User: The target is a HigB family toxin from a Pseudomonas type II toxin-antitoxin system. Where does my antibody Fv sit on it?

Target sequence: MRLIGREKLTPLQGKGDRAEKWLRGWVAEIISAHWKQPADVNEQFPNSSLKGDGVFHFPVESCGVAIQLMIAFPQGVALITDLISEDKHEH

Starting heavy and light chains: VH: EVQLLESGGGLVQPGGSLRLSCAASGFTSNPFLMMWVRQAPGKGLEWVSGIYVILGLLVYADSVKGRFTISRDNSKNTLYLQMNSLRAEDTAVYYCAYLFVNFPSDIIKAIWGQGTMVTVSS VL: DIQMTQSPSTLSASVGDRVTITCRASQSVSNWLAWYQQKPGKAPKLLIYKISNLQSGVPSRFSGSGSGTEFTLTISSLQPDDFATYYCQQGLRKVTFGQGTKVEIK

Folding the sequences together gives this model.
């Protein structure tokens, strides 16, 4: 997939070594992926969730944040649109 | 200041065709989304079609897919809607709207035209 | 497809009233949830984008909240200029509007 909007990830940089390592791995997997349908995304990222047609959330657990990605499957393009604050308390 | 002006509406028979135009002026940046939204008399808003500029993605409501074609001409700053096989149910005011998104600040501006009336009647 | 259901469909209120309009999605949606105001014979006007952000020039008496499947537009003290029809809108790729809520003078 061609990944657009990587500048949106700037607030996640400096959030600790674990988050930065996860983020580099996530970016590499998106760029290398050949997703053709929504199910391919969840197969590769089981913790991803579909938020409408072609829109996905990817939790970044160590940050309390999810990445919102819009995917154009025929074009092979993925756009980072937002970082979503996960206002949840873990136990 | 961006302004949008729709044109090309009118009276047409069922099965006929029309091409709507949306001329943009005062352009300062590329829009994120260019769309057509319609409103039948006395009814609510219905999204028709959109272009996500960065993605090169064209999207259609199921009710118009296969009959309508959205396109643009960047050299003229104009958005088009080609409407074929028109039905009485397509009778509405058609608005064009541009959505500008300022990444990464996430400020959104929406600019709407004043609409053009399409009447599909025998 | 995602359906957006607004309640109430019509609301009668007086100047100074607190008004609450609810929009429910048929399934969980993204944070791209907007509220529009429309007056008769006019194009829609964006009030709130991404659930809770006020558009420039929109009075602070307007607020938005919600997540997942339920979203709310609130007018803290209704003014004469606020009598209009309000629409919620969801989506990034395919867009869906609610059916609208007409706010009328009591």
């Amino acid at each position: 997939m061609r990944l657009i909007g990587r500048e949106k990830l700037t607030p996640l940089q400096g959030k600790g070594d674990r988050a930065e390592k996860w983020l580099r791995g996530w970016v590499a997997e998106i760029i290398s992926a050949h997703w053709k349908q929504p199910a391919d995304v969840n197969e590769q990222f089981p913790n991803s969730s579909l938020k409408g047609d072609g829109v996905f959330h990817f939790p970044v657990e160590s940050c309390g944040v999810a990445i919102q990605l819009m995917i154009a499957f025929p074009q092979g393009v993925a756009l980072i649109t937002d970082l979503i604050s996960e206002d949840k308390h873990e136990h | 200041e961006v302004q949008l002006l729709e044109s090309g509406g009118g009276l047409v028979q069922p099965g006929g065709s029309l091409r709507l135009s949306c001329a943009a002026s005062g352009f300062t940046s590329n829009p994120f989304l260019m769309m057509w939204v319609r409103q039948a008399p006395g009814k609510g808003l219905e999204w028709v079609s959109g272009i996500y500029v960065i993605l090169g993605l064209l999207v259609y409501a199921d009710s118009v897919k296969g009959r309508f074609t959205i396109s643009r001409d960047n050299s003229k700053n104009t958005l088009y809607l080609q409407m074929n096989s028109l039905r009485a149910e397509d009778t509405a005011v058609y608005y064009c709207a541009y959505l500008f998104v300022n990444f990464p600040s996430d400020i959104i501006k929406a600019i709407w035209g004043q609409g053009t009336m399409v009447t599909v009647s025998s | 497809d995602i359906q957006m259901t607004q309640s109430p469909s019509t609301l009668s209120a007086s100047v100074g009233d607190r008004v609450t309009i609810t929009c429910r999605a048929s399934q969980s949606v993204s944070n791209w949830l907007a509220w529009y105001q429309q007056k008769p014979g006019k194009a829609p006007k964006l009030l709130i984008y991404k659930i809770s952000n006020l558009q420039s020039g929109v009075p602070s008496r307007f607020s938005g909240s919600g997540s997942g499947t339920e979203f709310t537009l609130t007018i803290s003290s209704l003014q004469p200029d606020d009598f209009a029809t309000y629409y919620c809108q969801q989506g990034l790729r395919k867009v869906t509007f609610g059916q609208g809520t007409k706010v009328e003078i009591k």

Reply: It covers a sheet whose hydrophobic face includes target V55, M70, A72, V77 and L79. Target K8, K51, Q68, D82 and the G52–G54 loop offer polar contacts. Numbering is sequential along each chain, with antibody residues marked heavy or light. Every structure and effect here is predicted, and nothing comes from measurement.

User: If light W32Q is made, does binding suffer?

Reply: No, predicted binding holds about steady. The tryptophan has no persistent contact in this design, and glutamine only grazes target Q68, so little seems to be at stake. The starting design remains the current lead.

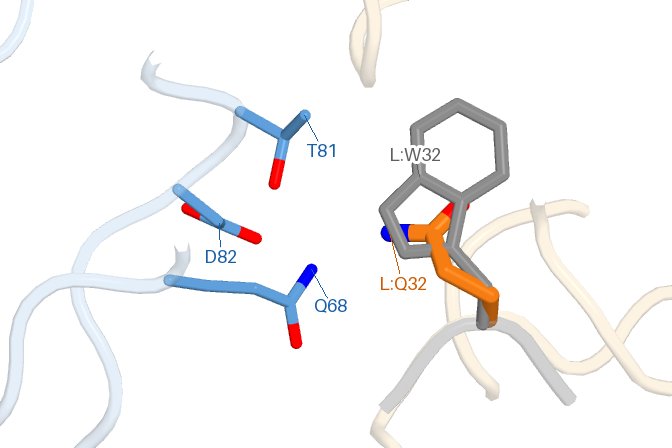
Light W32Q near target Q68, T81 and D82, with the old side chain gray, the new one orange and target residues blue. In every panel, a dashed line is a polar contact in that particular model; the description keeps to bonds found in a majority of the models.

User: Evaluate heavy F32L with heavy L55P: better binder, worse or equivalent?

Reply: A worse binder, by prediction. Heavy F32 rests on target L79, and heavy L55 on M70, V77 and L79. The mutant cannot be placed reliably. Poorer hydrophobic coverage is plausible, but either mutation could be responsible.

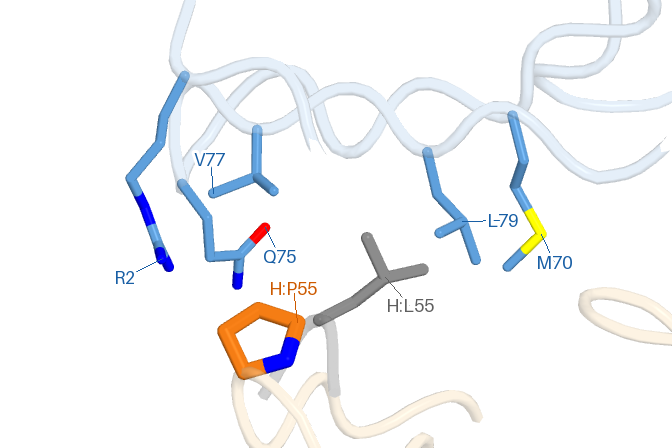
Heavy L55P laid onto the earlier pose, beside target M70, V77 and L79.

User: Frankly, is heavy L57I bad news for binding?

Reply: Yes, computed binding suffers. Leucine lies against target A72, while the mutant has no clear binding position. Isoleucine is similarly hydrophobic but branches nearer the backbone, which may spoil the fit.

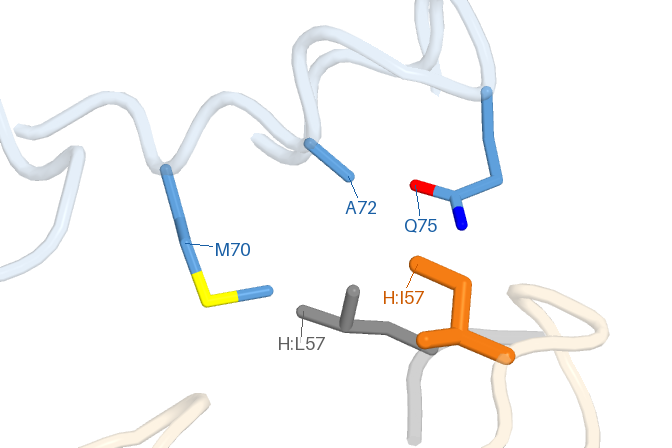
Heavy L57I with target M70, A72 and Q75.

User: Does the light S30K mutant bind less well than the current lead?

Reply: Yes, less well in the prediction. The serine's backbone hydrogen-bonds to that of target K51, and the mutant's placement is uncertain. Lysine could make the same bond, so its bulk or its positive charge near K51 may be the trouble.

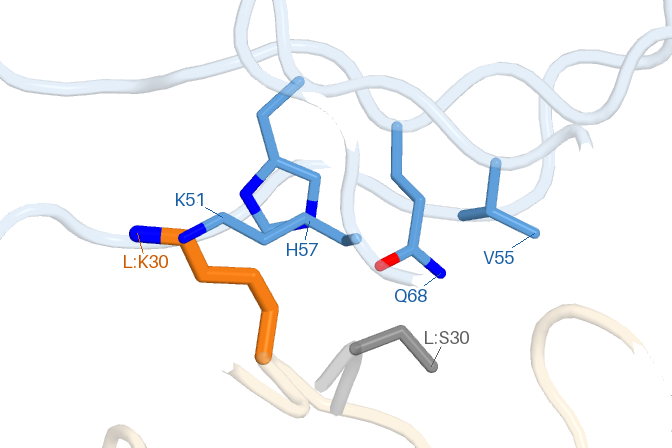
Light S30K overlaid on the earlier pose, near target K51, V55 and Q68.

User: Would binding suffer with light N31M?

Reply: Yes, it is expected to. Asparagine hydrogen-bonds to target Q68 and touches I84. No dependable pose emerges for the mutant, but methionine lacks the amide that probably suits Q68.

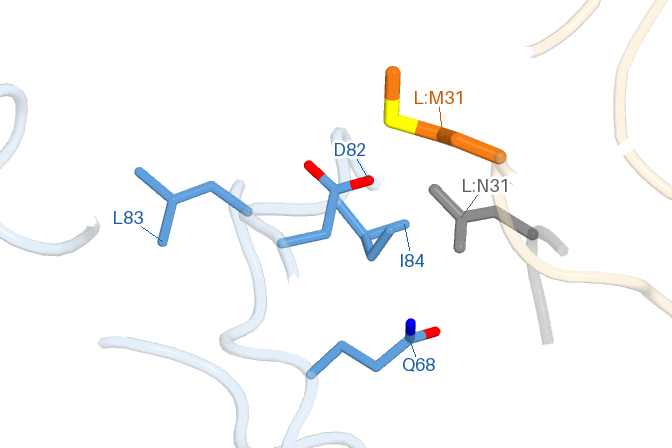
Light N31M beside target Q68, D82 and I84.

User: How does heavy F100H plus light R93P rate: better, worse or equivalent?

Reply: Far better in predicted binding, and the pair becomes the current lead. Neither residue at heavy 100 keeps contact with the target. Light R93 touches target M70, forms a salt bridge with D53 and hydrogen-bonds to the I71 backbone, whereas proline sits against D53 and G54.

Light I2 and the light S28 backbone now engage target G52, heavy L55 shifts from target L79 to A72, and light L92 leaves target V55. Compact proline may let the light chain settle against the target's loop, though neither mutation can take sole credit.

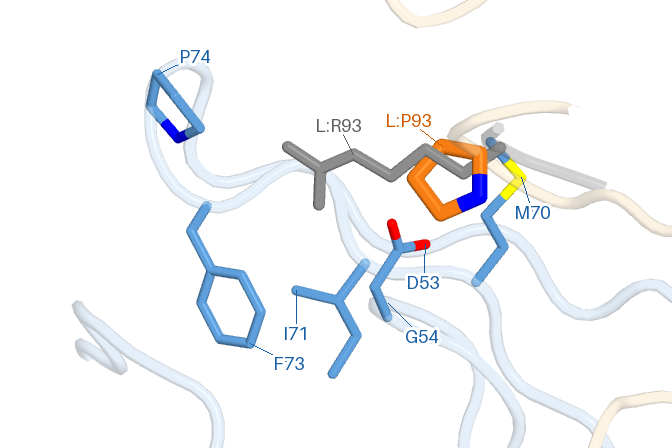
Light R93P with target D53, G54, M70 and I71.

User: Is light P93L bad news, then?

Reply: Yes, modelled binding drops, so proline stays. Leucine keeps the contacts with target D53 and G54 and adds M70, but the backbone bond between light S28 and target G52 disappears. Loop shape may matter more here than added hydrophobic contact.

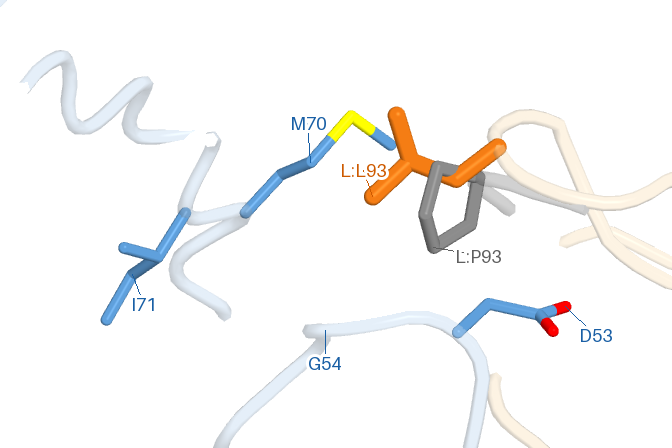
Light P93L beside target D53, G54 and M70.

User: Does heavy L55F bind less well than the current lead?

Reply: Yes, it is predicted to. Leucine meets target M70, A72 and V77. Phenylalanine also reaches I71 and L79, but the antibody sits differently, suggesting that the ring does not fit the existing arrangement.

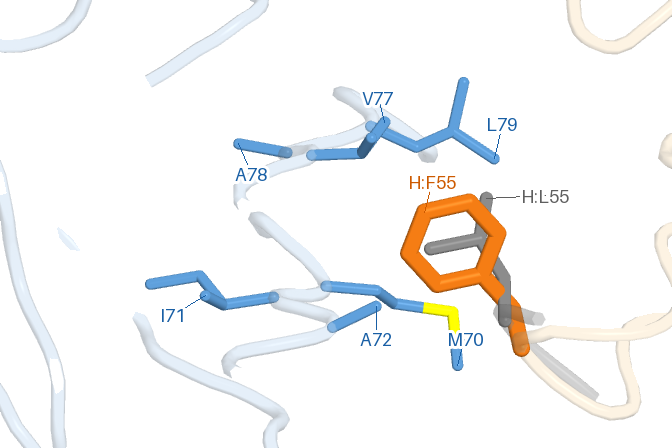
Heavy L55F, with the old binder laid onto the new pose, near target M70, A72, V77 and L79.

User: If heavy D106N and light Q27N are made, does binding suffer?

Reply: No, predicted binding improves, and both join the current lead. Heavy D106 forms a salt bridge with target K8 but lies near negatively charged D82. Neutral asparagine hydrogen-bonds to K8 without that repulsion. Light 27 loses a faint touch on target G52.

Light W32 gains a hydrogen bond to target D82, and light K50 no longer sits near the like charge of target K8, although heavy L55 and L57 lose target A72 and Q75, respectively. Charge relief is a plausible explanation, but the mutations are not separated.

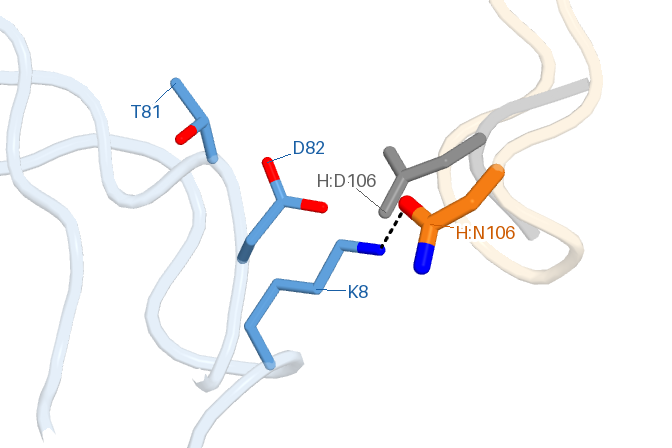
Heavy D106N with target K8, T81 and D82.

User: Evaluate heavy Y52W with light P93K: better, worse or equivalent?

Reply: A far worse binder, as computed. Either ring at heavy 52 touches target M70. Lysine keeps target D53 and bonds to the I71 backbone, but gives up proline's contacts with G54 and M70. Light I2 and S28 also release target G52. That echoes light P93L, though the tryptophan may contribute.

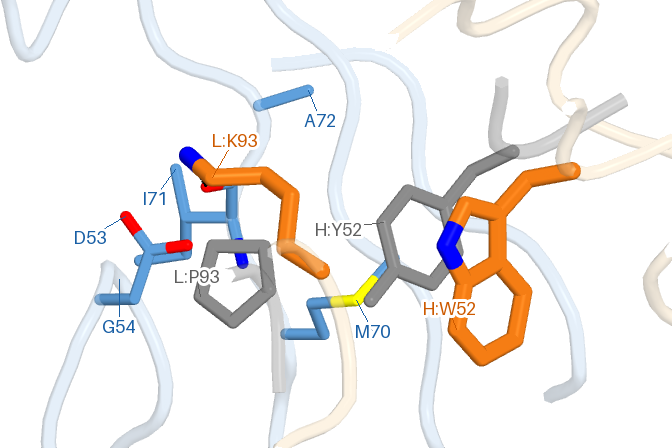
Light P93K and heavy Y52W near target D53, G54, M70 and I71.

User: Plainly, is heavy F32V bad for binding?

Reply: Yes, predicted binding falls sharply. Phenylalanine covers target L79, while valine makes no lasting contact, probably because it is too short. The bond from light W32 to target D82 also goes.

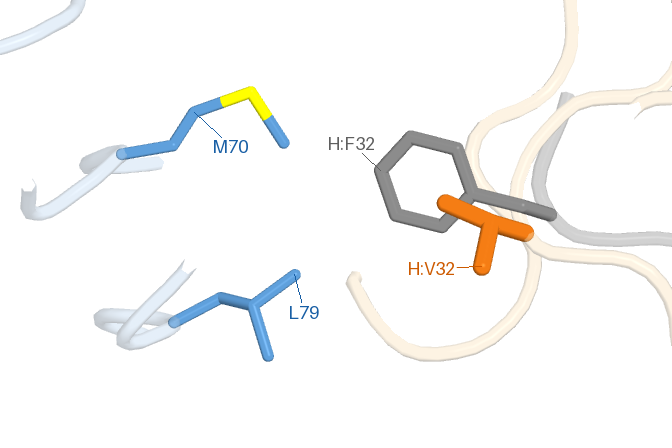
Heavy F32V beside target M70 and L79.

User: Is light L92F a weaker binder than the current lead?

Reply: No, it is predicted to bind better and is carried forward. Leucine touches target V55 and M70. Phenylalanine keeps both, reaches G54 and I71, and makes a backbone-to-backbone hydrogen bond with G54.

Light W32 takes up contact with target M70 as heavy Y52 and L55 leave it. Heavy L55 and L57 regain target A72 and Q75, while light P93 loses target G54. The larger ring seems to fill the space between loop and sheet better.

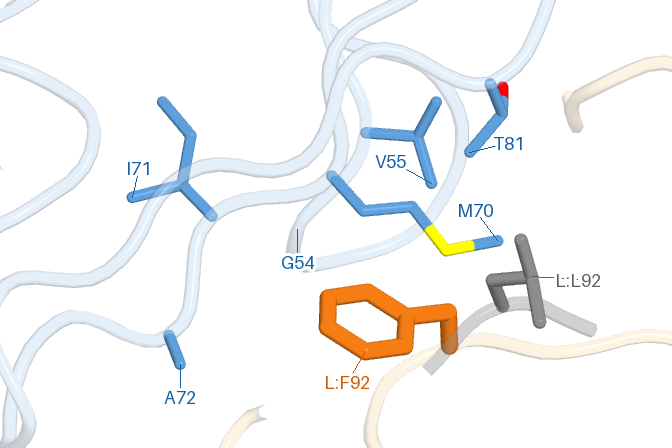
Light L92F with target G54, V55, M70 and I71.

User: Would heavy G56S make binding suffer?

Reply: No, computed binding stays about level, and the current lead keeps glycine. Both residues hydrogen-bond to target Q75 through their backbone, so the small added side chain appears to matter little.

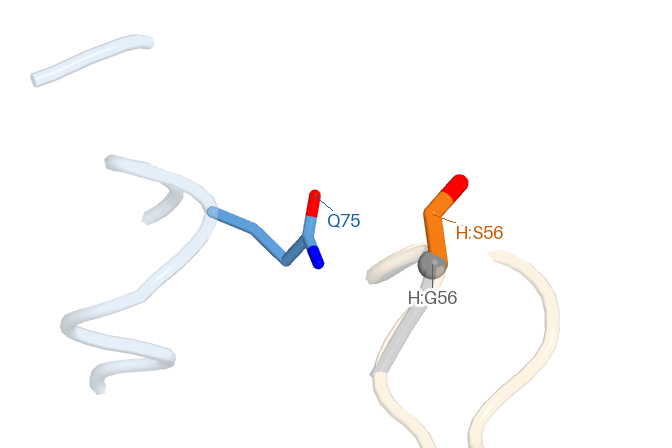
Heavy G56S beside target Q75.

User: Is heavy L55S better, worse or equivalent?

Reply: Far worse for predicted binding. Leucine nestles against target A72, V77 and L79, while the mutant finds no convincing placement. Small, polar serine is probably a poor match for that hydrophobic patch.

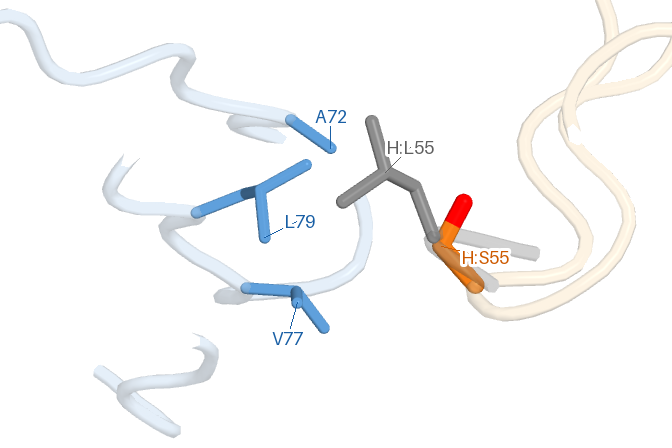
Heavy L55S laid onto the earlier pose, with target A72, V77 and L79.

User: Is heavy L55W together with light S30L bad news?

Reply: Yes, modelled binding suffers greatly. In the current lead, heavy L55 covers that same patch and light S30 touches target V55. The mutant's pose is too uncertain to read contacts from. Both replacements are bulkier, so crowding at either site is possible.

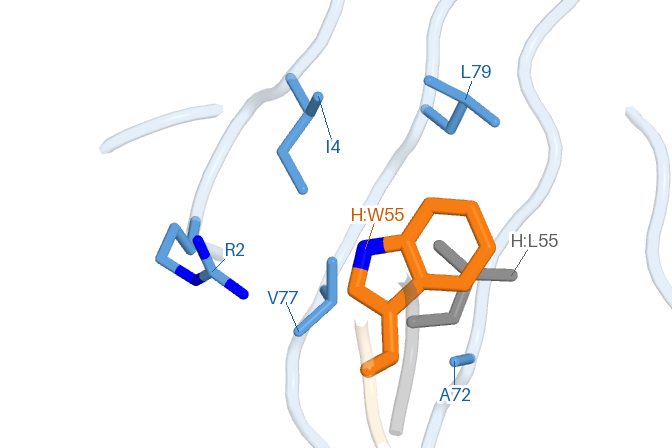
Heavy L55W overlaid on the earlier pose, near target I4, A72, V77 and L79.

User: Does the mutant with heavy N106D and light F92L bind less well than the current lead?

Reply: Yes, far less well by prediction. Aspartate restores the salt bridge to target K8 along with the unfavorable charge near D82. Leucine retains only target M70, losing the ring's wider contacts and the G54 backbone bond.

Heavy Y52 and L55 return to target M70 and light N31 bonds to target D82, but heavy F103 loses its backbone bond to target K8, and packing on target A72 and Q75 thins. Both reversions may contribute.

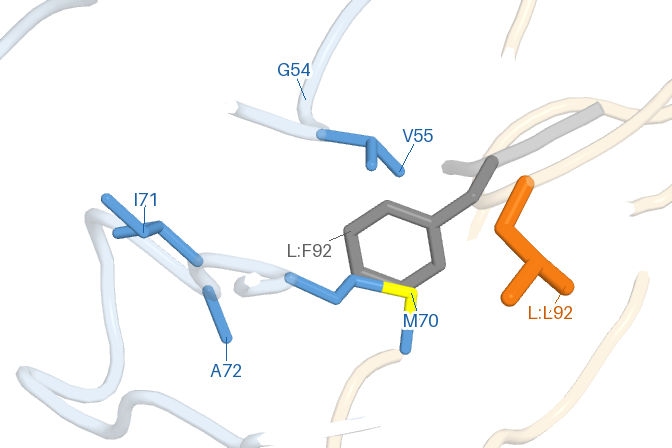
Light F92L beside target G54, V55, M70 and I71.

User: If light V29E is made, does binding suffer?

Reply: Yes, a large loss is predicted. Valine only brushes target K51 and G52, whereas glutamate lies against K51 and bonds to it backbone to backbone. However, heavy L55 and L57 lose target A72, and heavy G56 loses its bond to target Q75. The local gain may come from a shift that unseats the heavy-chain loop.

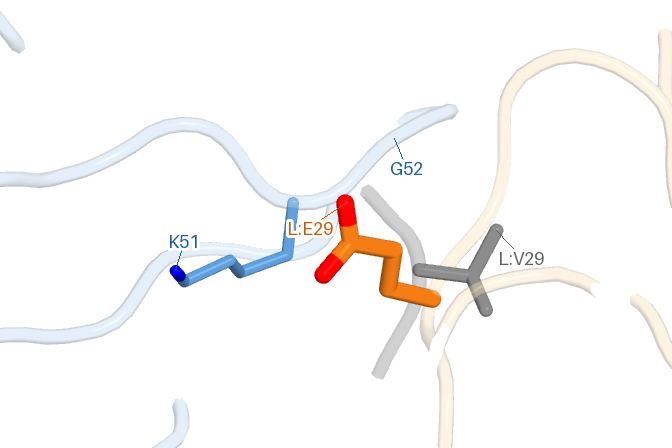
Light V29E with target K51 and G52.

User: Which design comes out best overall?

Reply: The one carrying heavy F100H and D106N with light Q27N, L92F and R93P. It is predicted to bind far better than the start, with a confidently modelled interface.

Final sequences: VH: EVQLLESGGGLVQPGGSLRLSCAASGFTSNPFLMMWVRQAPGKGLEWVSGIYVILGLLVYADSVKGRFTISRDNSKNTLYLQMNSLRAEDTAVYYCAYLHVNFPSNIIKAIWGQGTMVTVSS VL: DIQMTQSPSTLSASVGDRVTITCRASNSVSNWLAWYQQKPGKAPKLLIYKISNLQSGVPSRFSGSGSGTEFTLTISSLQPDDFATYYCQQGFPKVTFGQGTKVEIK

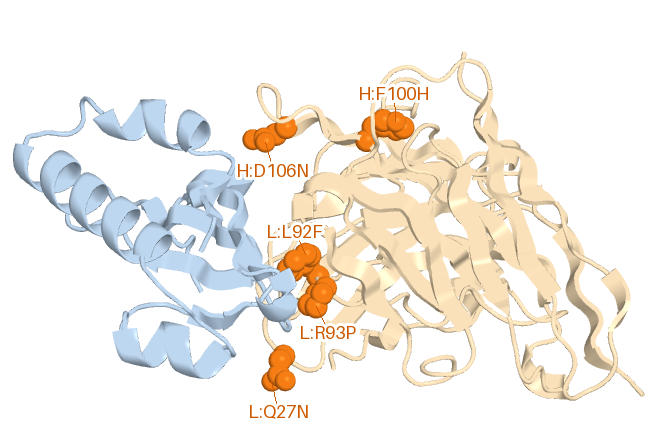
The whole final complex, with the target pale blue, the binder pale orange and side chains that differ from the start as orange spheres.

User: What does this target want from a binder?

Reply: The predictions favor hydrophobic side chains fitted to the sheet: phenylalanine at heavy 32 over target L79, leucines at heavy 55 and 57 around target A72, and phenylalanine at light 92 against target V55, M70 and I71.

Around that core, they favor proline at light 93 beside target D53, a backbone bond from light S28 to target G52, a small serine at light 30, and an amide at light 31 for target Q68. In the best design, heavy F103 and neutral heavy N106 hold target K8, while light W32 and K50 engage target D82, though support for heavy N106 comes only from paired mutations.

They argue against making heavy 55 either bulkier or small and polar, shortening heavy 32, placing isoleucine at heavy 57, or introducing glutamate at light 29 or lysine at light 30. Above all, they discourage gaining a local contact at the expense of the fit elsewhere.